Target, a phosphoesterase from Bacillaceae: MKLLIVSDSHGDRSLIKTLKNSYENDVDALIHCGDSELRAVDPVLKGFHIVKGNCDLDQQFPDELLLDVQGYKIYVTHGHLFQIKSSLQNIAYRAEEFGADFVFFGHSHILGVEKIAGTLFLNPGSILLPRGGNEQTYAIIEQKEDICTVRFFNDQQEEVKSLRREFQRISKEK

Starting design, a 79-residue minibinder: QDYRDLMGQILDMVREVVGLEVVASELTEDAHRVVIREGGEEFELEVDVESEDAFFDSLEVFSARVYEIDRARQRRARQ

Folding the sequences together gives this model.
């Protein structure tokens, strides 16, 4: 399974279009964690699984998505409804209710990846307006047989290799 | 990319997605000021442009006020 996760693009259509053109045939899902500040019907967003962030004016975006990609449960939300700037506790509780394997969010513009109770939590950072001293980024998750690899790329599609992480295969187990 | 460049797109969405009339828009040194007319009333809104953090924090407040005006319009239309 291979996923592209981007967030907090704040009106920049060209960054989103470039990512779609580069990856739409190479990944199993394109995911945008909100604050696109675009119209929900914008053609550049076609093919993206996308949620509503706190700056989005279009109410046609959903507040949350639960996706099934190759049998994996993926929970997507912007994070502004869950106090994620303070802690991950509220979003982790919500993810547990769904039995999510992966949780993707944004809002803080601060990239990060953390495994909590067998669930992988990822903020891809902002592709336009990063915070916390990071570059403009998006993330790619690739889960194969025994390994889940998380890579972050800058807005020029170059890997930020110091941010690469590997985990054991992510799957909710009993 | 300069966050101040977003206001044109935002105002177009206020007009076209929300469907509210923007009758004035002015960039000053510290703020982008917007006047929305609805129901014979004018509402003055602003977005802070002093810093990136201030811009996006105030844009959240701006968006909430736009929807508040729209909800008031919808209540009048039901009468």
């Amino acid at each position: 399974m291979k996923l592209l996760i981007v967030s907090d693009s704040h009106g920049d259509r060209s960054l989103i279009k470039t990512l779609k053109n580069s990856y739409e045939n190479d990944v199993d899902a394109l995911i945008h964690c909100g604050d696109s500040e675009l119209r929900a019907v914008d053609p550049v967003l076609k093919g993206f699984h996308i949620v509503k962030g706190n700056c989005d004016l279009d109410q046609q975006f959903p507040d949350e998505l639960l996706l099934d990609v190759q049998g994996y449960k993926i929970y997507v939300t912007h994070g502004h409804l869950f106090q994620i700037k303070s802690s991950l506790q509220n979003i982790a509780y919500r993810a547990e209710e769904f039995g999510a394997d992966f949780v993707f969010f944004g809002h803080s513009h601060i990239l990060g990846v953390e495994k909590i109770a067998g669930t992988l939590f990822l903020n891809p950072g902002s592709i336009l307006l990063p915070r916390g001293g990071n570059e403009q980024t998006y993330a790619i998750i690739e889960q194969k047989e025994d390994i889940c690899t998380v890579r972050f790329f800058n807005d020029q599609q170059e890997e930020v290799k110091s941010l690469r992480r590997e985990f054991q295969r992510i799957s909710k187990e009993k | 990319q300069d966050y101040r460049d977003l206001m044109g797109q935002i105002l177009d969405m206020v007009r076209e997605v929300v469907g509210l009339e923007v009758v004035a828009s002015e960039l000053t040194e510290d703020a982008h000021r917007v006047v929305i007319r609805e129901g014979g009333e004018e509402f003055e809104l602003e977005v802070d442009v002093e810093s990136e953090d201030a811009f996006f924090d105030s844009l959240e407040v701006f968006s909430a006020r736009v929807y508040e005006i729209d909800r008031a319009r919808q209540r009048r239309a039901r009468q």

The site is formed by target loops that mix nonpolar residues (Leu38, Cys55, Leu57, Leu129) with polar and charged ones, including His10, Glu37, Arg39, Asn54 and Arg131. The binder meets them with helices 1 and 2. All structures and binding effects here, however plausible, are computed rather than measured.

Each trial mutates the template, the best design so far, beginning with the starting design. Residues below belong to the binder unless marked as the target's.

Problem: What's the verdict on Asp12Trp?

Solution: Unfavourable, with weaker predicted binding. Asp12 in helix 1 only grazes target Arg39, and the tryptophan variant cannot be placed reliably. So slight a contact explains little of the loss.

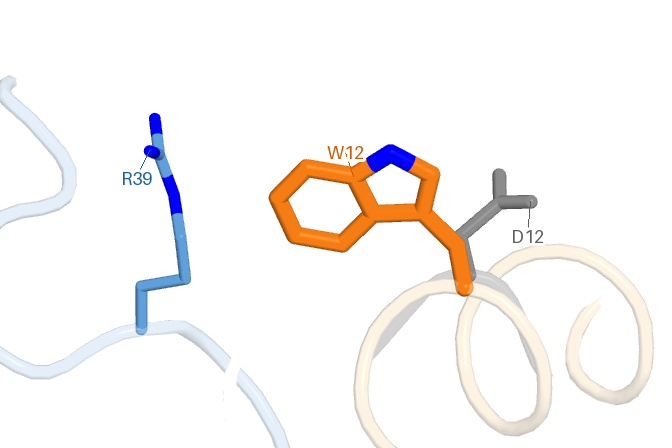
Asp12Trp beside target Arg39, with the old side chain gray, the new one orange and the target's residues blue. Each close-up shows one of several predicted models, with close polar atoms joined by dashes; only those that persist from model to model count as bonds in the text.

Problem: Will Glu60Met let the binder engage the target more strongly?

Solution: No, less strongly, by prediction. Glu60 in helix 2 rests against target Asn54, whereas methionine leaves the binding mode uncertain. That amide probably prefers a polar partner.

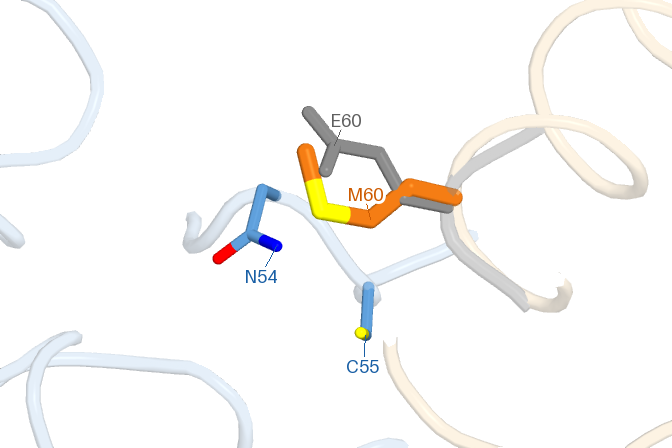
Glu60Met overlaid on the earlier pose, near target Asn54 and Cys55.

Problem: If Gln9Asn and Met13Leu went into the binder, would the complex be more or less stable?

Solution: About equally stable, as modelled, so the template stays. In helix 1, position 9 remains peripheral, while Leu13 keeps methionine's contacts with target Glu37 and Leu57 but not Leu38 or Arg39. Phe56 gains target His109, and Glu52 loses target Leu129.

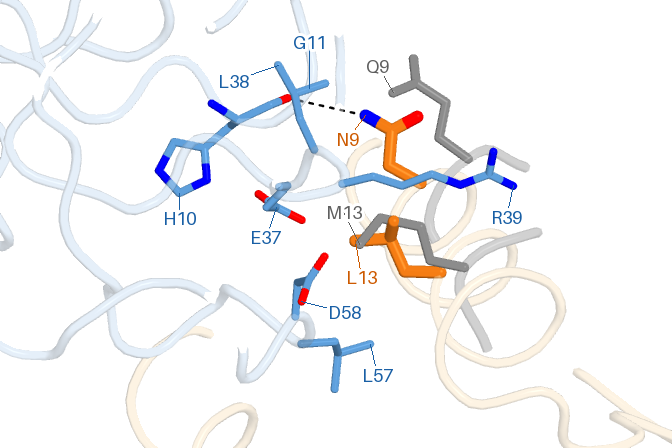
Gln9Asn and Met13Leu with target residues including Gly11, Glu37 and Leu57.

Problem: Predict the consequence of Asp53Asn for target engagement.

Solution: Probably no change in computed engagement. Asp53 in helix 2 only brushes target Arg131, and neutral asparagine finds no lasting partner, suggesting the charge matters little in this template.

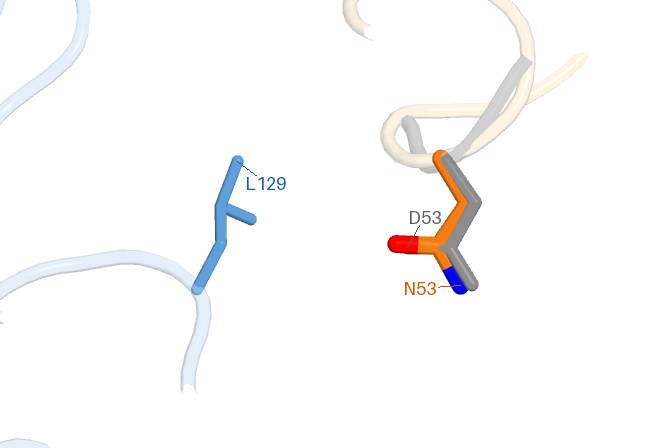
Asp53Asn near target Leu129, with the old binder overlaid on the new pose.

Problem: What's the verdict on Leu6Phe with Phe56Trp?

Solution: Unfavourable, with much weaker predicted binding. Leu6 in helix 1 lies against target Gly11, and Phe56 in helix 2 against target His10 and Leu129. Enlarging both leaves no dependable pose, perhaps through crowding, though neither can be blamed alone.

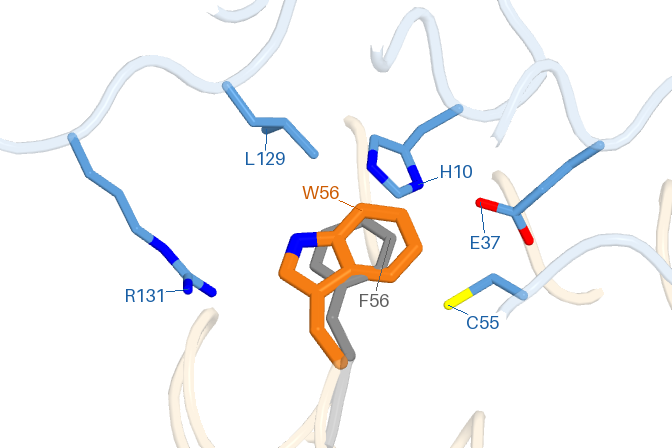
Phe56Trp overlaid on the earlier pose, near target His10, Leu129 and Arg131.

Problem: Will Asp53Ile let the binder engage the target more strongly?

Solution: No, about as strongly in the model. Like asparagine, nonpolar isoleucine makes no steady contact, and Met13 slips off target Leu38 and Leu57. The starting design remains the template.

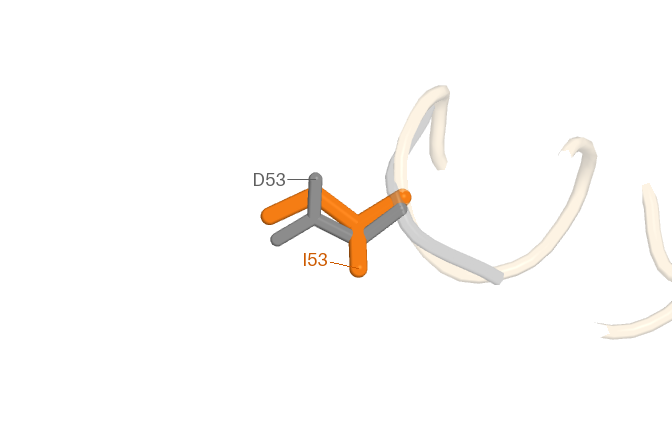
Asp53Ile, with the old binder overlaid on the new pose and no target residue near enough to draw.

Problem: With Leu27Pro, Phe56Gln and Ser63Val, would the complex be more or less stable?

Solution: More stable, by prediction, and all three enter the template. Gln56 gives up the ring's contact with target His10 but hydrogen-bonds to target His109, Arg131 and the Leu129 backbone. In helix 2, Val63 nestles against target Cys55 and Leu57, which serine hardly reaches. Position 27, in strand 1, has no steady contact either way. Val18 also gains target Leu57, and Tyr67 bonds to the backbone of target Asp56. Both polar pairing and nonpolar packing may contribute.

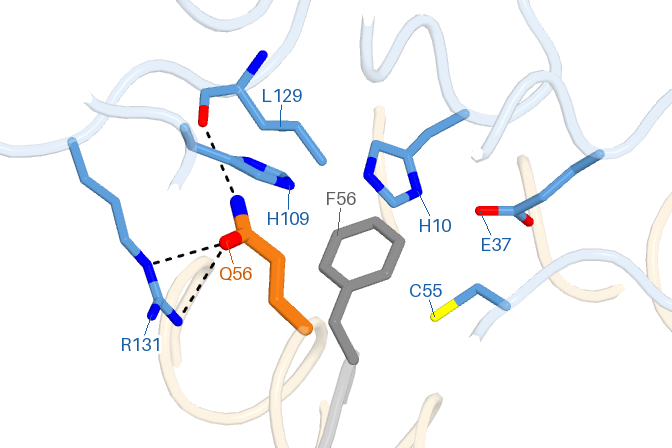
Phe56Gln among target His10, His109, Leu129 and Arg131.

Problem: Predict the consequence of Val17Asp, Glu60Arg and Tyr67Arg.

Solution: Much weaker engagement is expected. In the template, Val17 of helix 1 touches target Arg39 and Asp58, Glu60 hydrogen-bonds to target Asn54, and Tyr67 of helix 2 covers target Lys52, Leu57 and Gln59. The variant has no convincing placement. Adding two charges and reversing another plausibly disrupts these patches.

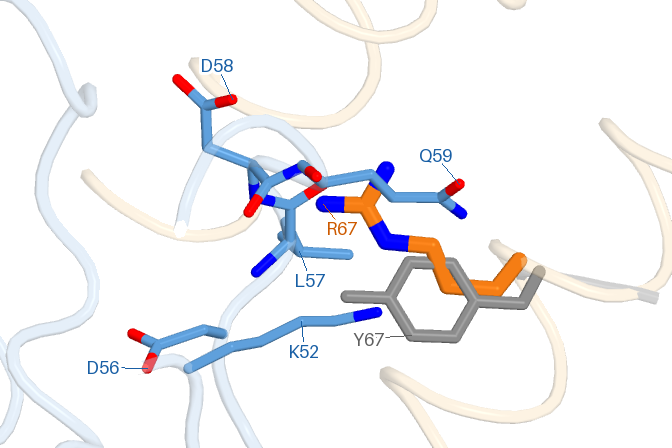
Tyr67Arg overlaid on the earlier pose, near target Lys52, Leu57 and Gln59.

Problem: What's the verdict on Leu6Arg?

Solution: Favourable: predicted binding improves, and Arg6 joins the template. Leucine only skims target His10 and Leu128, whereas the long, positive arginine forms a salt bridge with target Glu37, the likely source of the gain. Meanwhile Gln56 trades hydrogen bonds to target His109 and Arg131 for one to target His10.

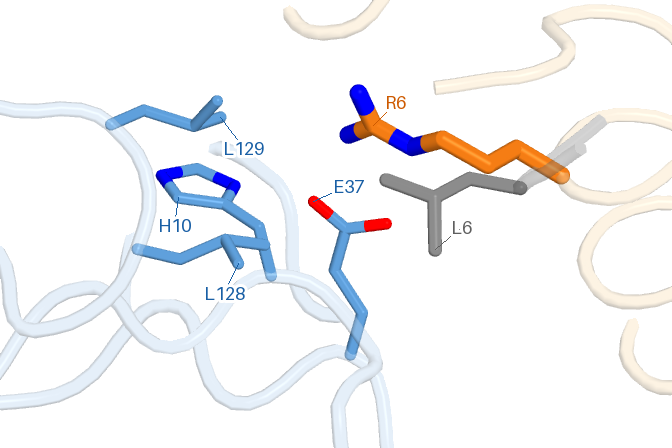
Leu6Arg with target His10, Glu37, Leu128 and Leu129.

Problem: Will Gln9Tyr, Glu16Trp and Glu52Leu let the binder engage more strongly?

Solution: No, about as strongly, as computed, so none is kept. Tyr9 lies against target Leu38 and Arg39, hydrogen-bonding to the latter's backbone and to target Asp42. However, Trp16 in helix 1 forfeits glutamate's salt bridge with target Arg39. Position 52 in helix 2 touches target Leu129 either way. Gains and losses may cancel.

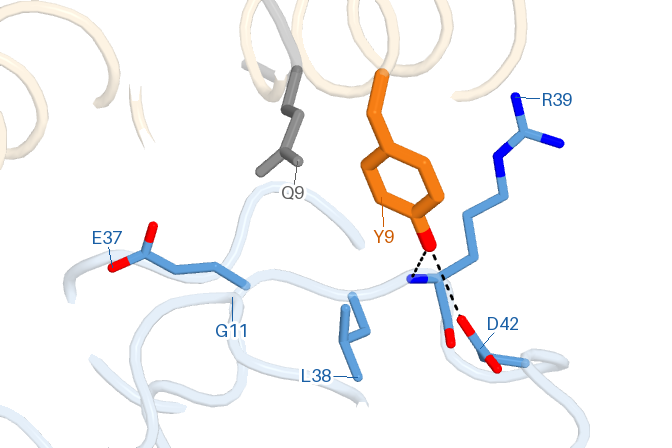
Gln9Tyr near target Leu38, Arg39 and Asp42.

Problem: If Met13Leu and Tyr67Leu went in, would the complex be more or less stable?

Solution: Far more stable in the model, and both are carried forward. Position 13 moves from target Leu38 and Arg39 to target Leu57. Leu67 loses tyrosine's hydrogen bonds to the target backbone but still contacts target Leu57 and Gln59. Val18 meets target Leu57 again, and Asp57 pairs with target Arg131. A snugger nonpolar cluster is a plausible cause. Met13Leu is neutral alongside Gln9Asn in the starting design, so Leu67 or the changed surroundings may matter.

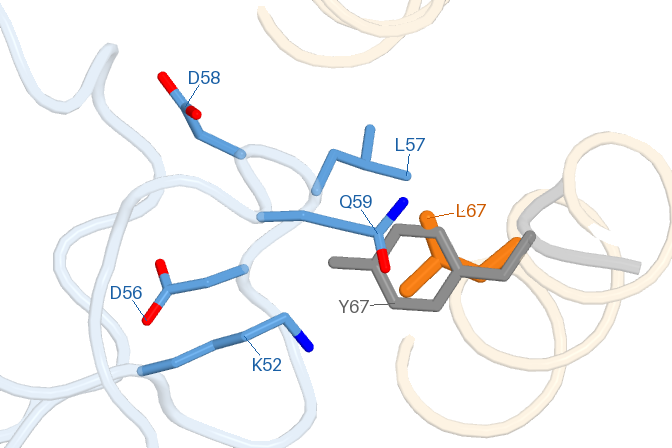
Tyr67Leu beside target Asp56, Leu57 and Gln59.

Problem: Predict the consequence of Arg6Tyr, Glu52Gln and Glu60Ile.

Solution: Much weaker engagement is predicted, with no reliable pose. Tyrosine cannot replace the salt bridge to target Glu37, nor isoleucine the hydrogen bond to target Asn54. This fits the single mutations at 6 and 60, though Gln52, replacing a contact with target Leu129, may contribute.

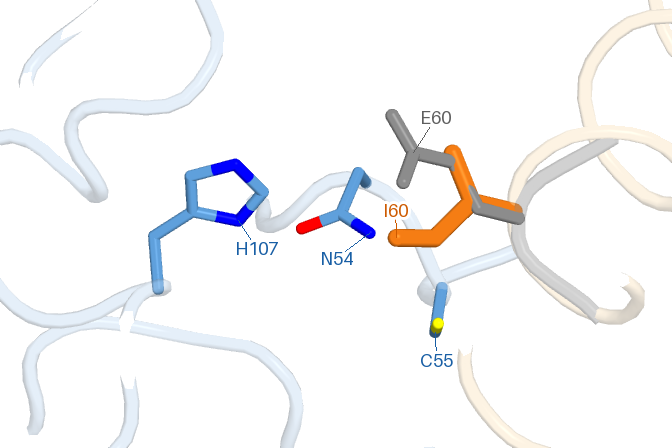
Glu60Ile overlaid on the earlier pose, near target Asn54, Cys55 and His107.

Problem: What's the verdict on Leu13Glu?

Solution: Unfavourable, with far weaker modelled binding. The side chain leaves target Leu57 for target Arg39, without forming a salt bridge. A carboxylate apparently cannot stand in for leucine in the nonpolar cluster.

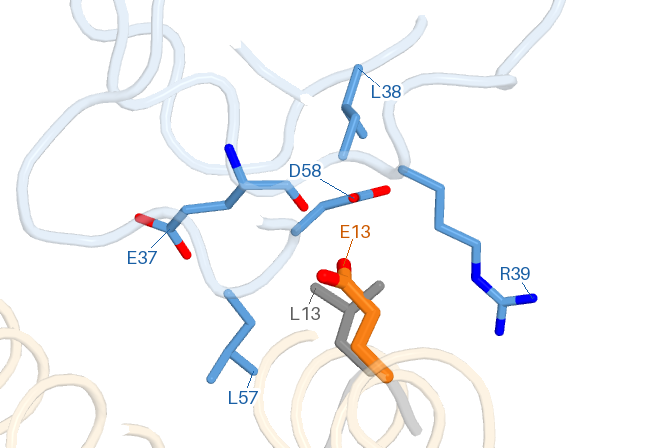
Leu13Glu among target Glu37, Arg39, Leu57 and Asp58.

Problem: Will Gln9Ser, Val17Asn and Leu67His let the binder engage more strongly?

Solution: No, far less strongly, by prediction. Ser9 loses a faint contact with target Gly11. Asn17 drops target Arg39 but hydrogen-bonds to target Asp58, and His67 adds a bond to the backbone of target Leu57. Asp57 loses its bridge to target Arg131. The new hydrogen bonds seem not to repay the cost of burying polar groups.

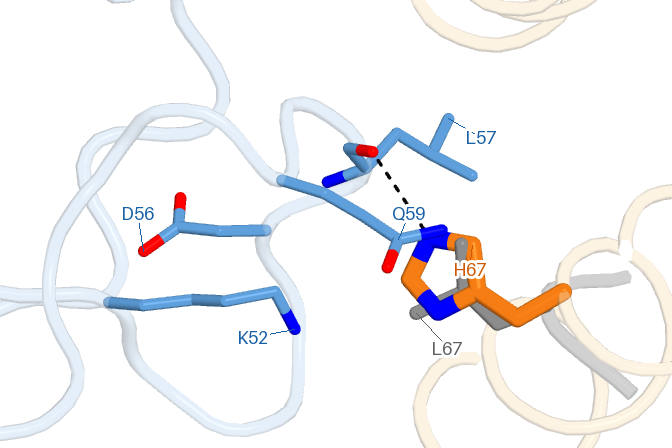
Leu67His with target Lys52, Asp56, Leu57 and Gln59.

Problem: With Leu13Ile and Leu59Pro, would the complex be more or less stable?

Solution: Much less stable, as computed. Leu13 sits against target Leu57 and Leu59 against target Cys55, but the variant cannot be positioned with confidence. Proline may distort helix 2, and isoleucine's different branching may fit poorly.

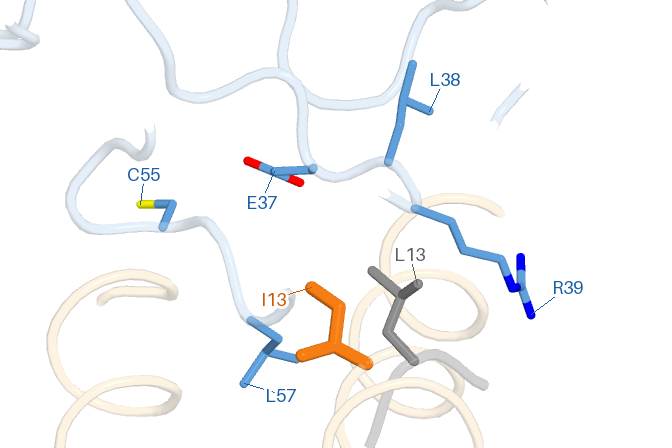
Leu13Ile overlaid on the earlier pose, near target Leu38, Cys55 and Leu57.

Problem: Predict the consequence of Leu59Arg for target engagement.

Solution: Probably weaker engagement, according to the model. Arg59 abandons target Cys55 for a hydrogen bond to target His10 and a salt bridge with target Glu37. Arg6 loses its own bridge, suggesting that the arginines compete for one carboxylate.

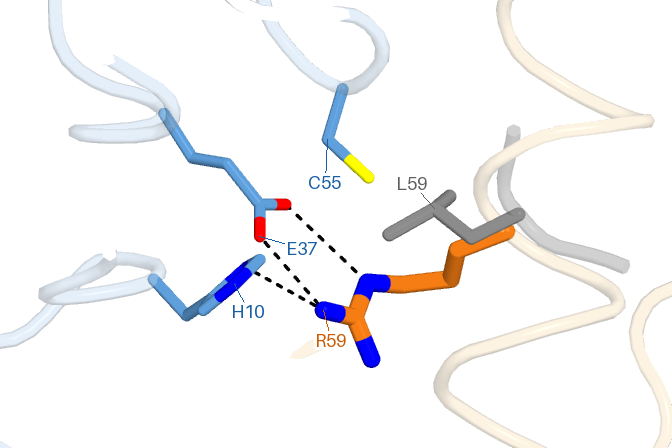
Leu59Arg with target His10, Glu37 and Cys55.

Problem: What's the verdict on Asp12Glu?

Solution: Neutral. Predicted binding is essentially unchanged, and the template stays. The longer acid turns a glancing contact with target Arg39 into a salt bridge, perhaps redundant because Glu16 already supplies one.

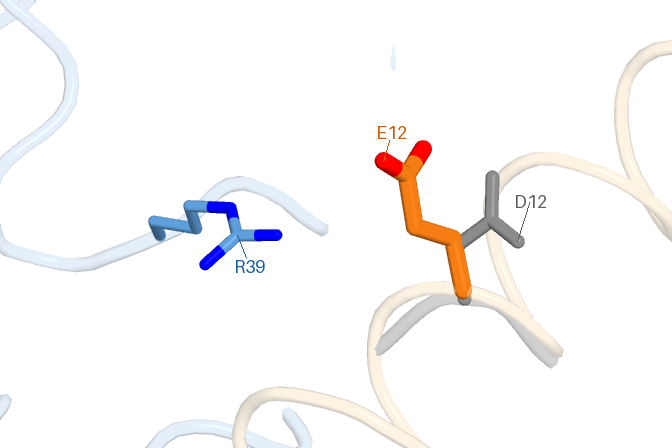
Asp12Glu beside target Arg39.

The best design, predicted to bind far better than the start, carries Leu6Arg, Met13Leu, Leu27Pro, Phe56Gln, Ser63Val and Tyr67Leu: QDYRDRMGQILDLVREVVGLEVVASEPTEDAHRVVIREGGEEFELEVDVESEDAFQDSLEVFVARVLEIDRARQRRARQ

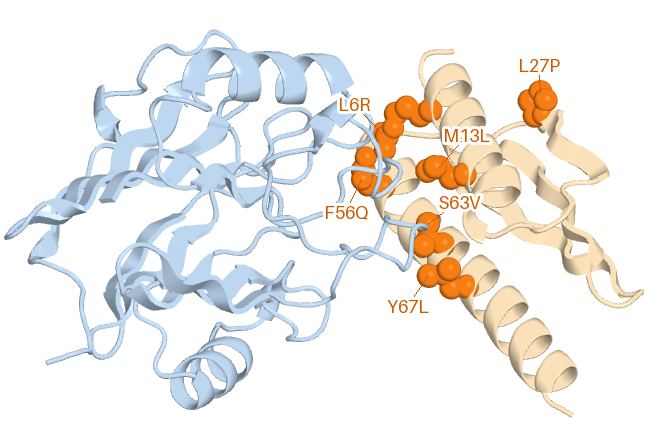
The final complex, with the target pale blue, the binder pale orange and mutated side chains as orange spheres.

The predictions favour an aliphatic core: Leu13, Val18, Val63, Val66 and Leu67 around target Leu57, Leu59 on target Cys55, and Val17 against target Arg39 and Asp58. Around it they favour matched polar partners: Arg6 for target Glu37, Glu16 for target Arg39, Gln56 for target His10, Glu60 for target Asn54, and Asp53 and Asp57 for target Arg131. Of the retained mutations, only Leu6Arg is tested alone.

They disfavour charged or polar replacements in the core, nonpolar residues at 60, tryptophan at 12 and a second arginine competing for target Glu37. On the less direct evidence of combined mutations, they also argue against larger aromatics at 6 and 56 and proline at 59.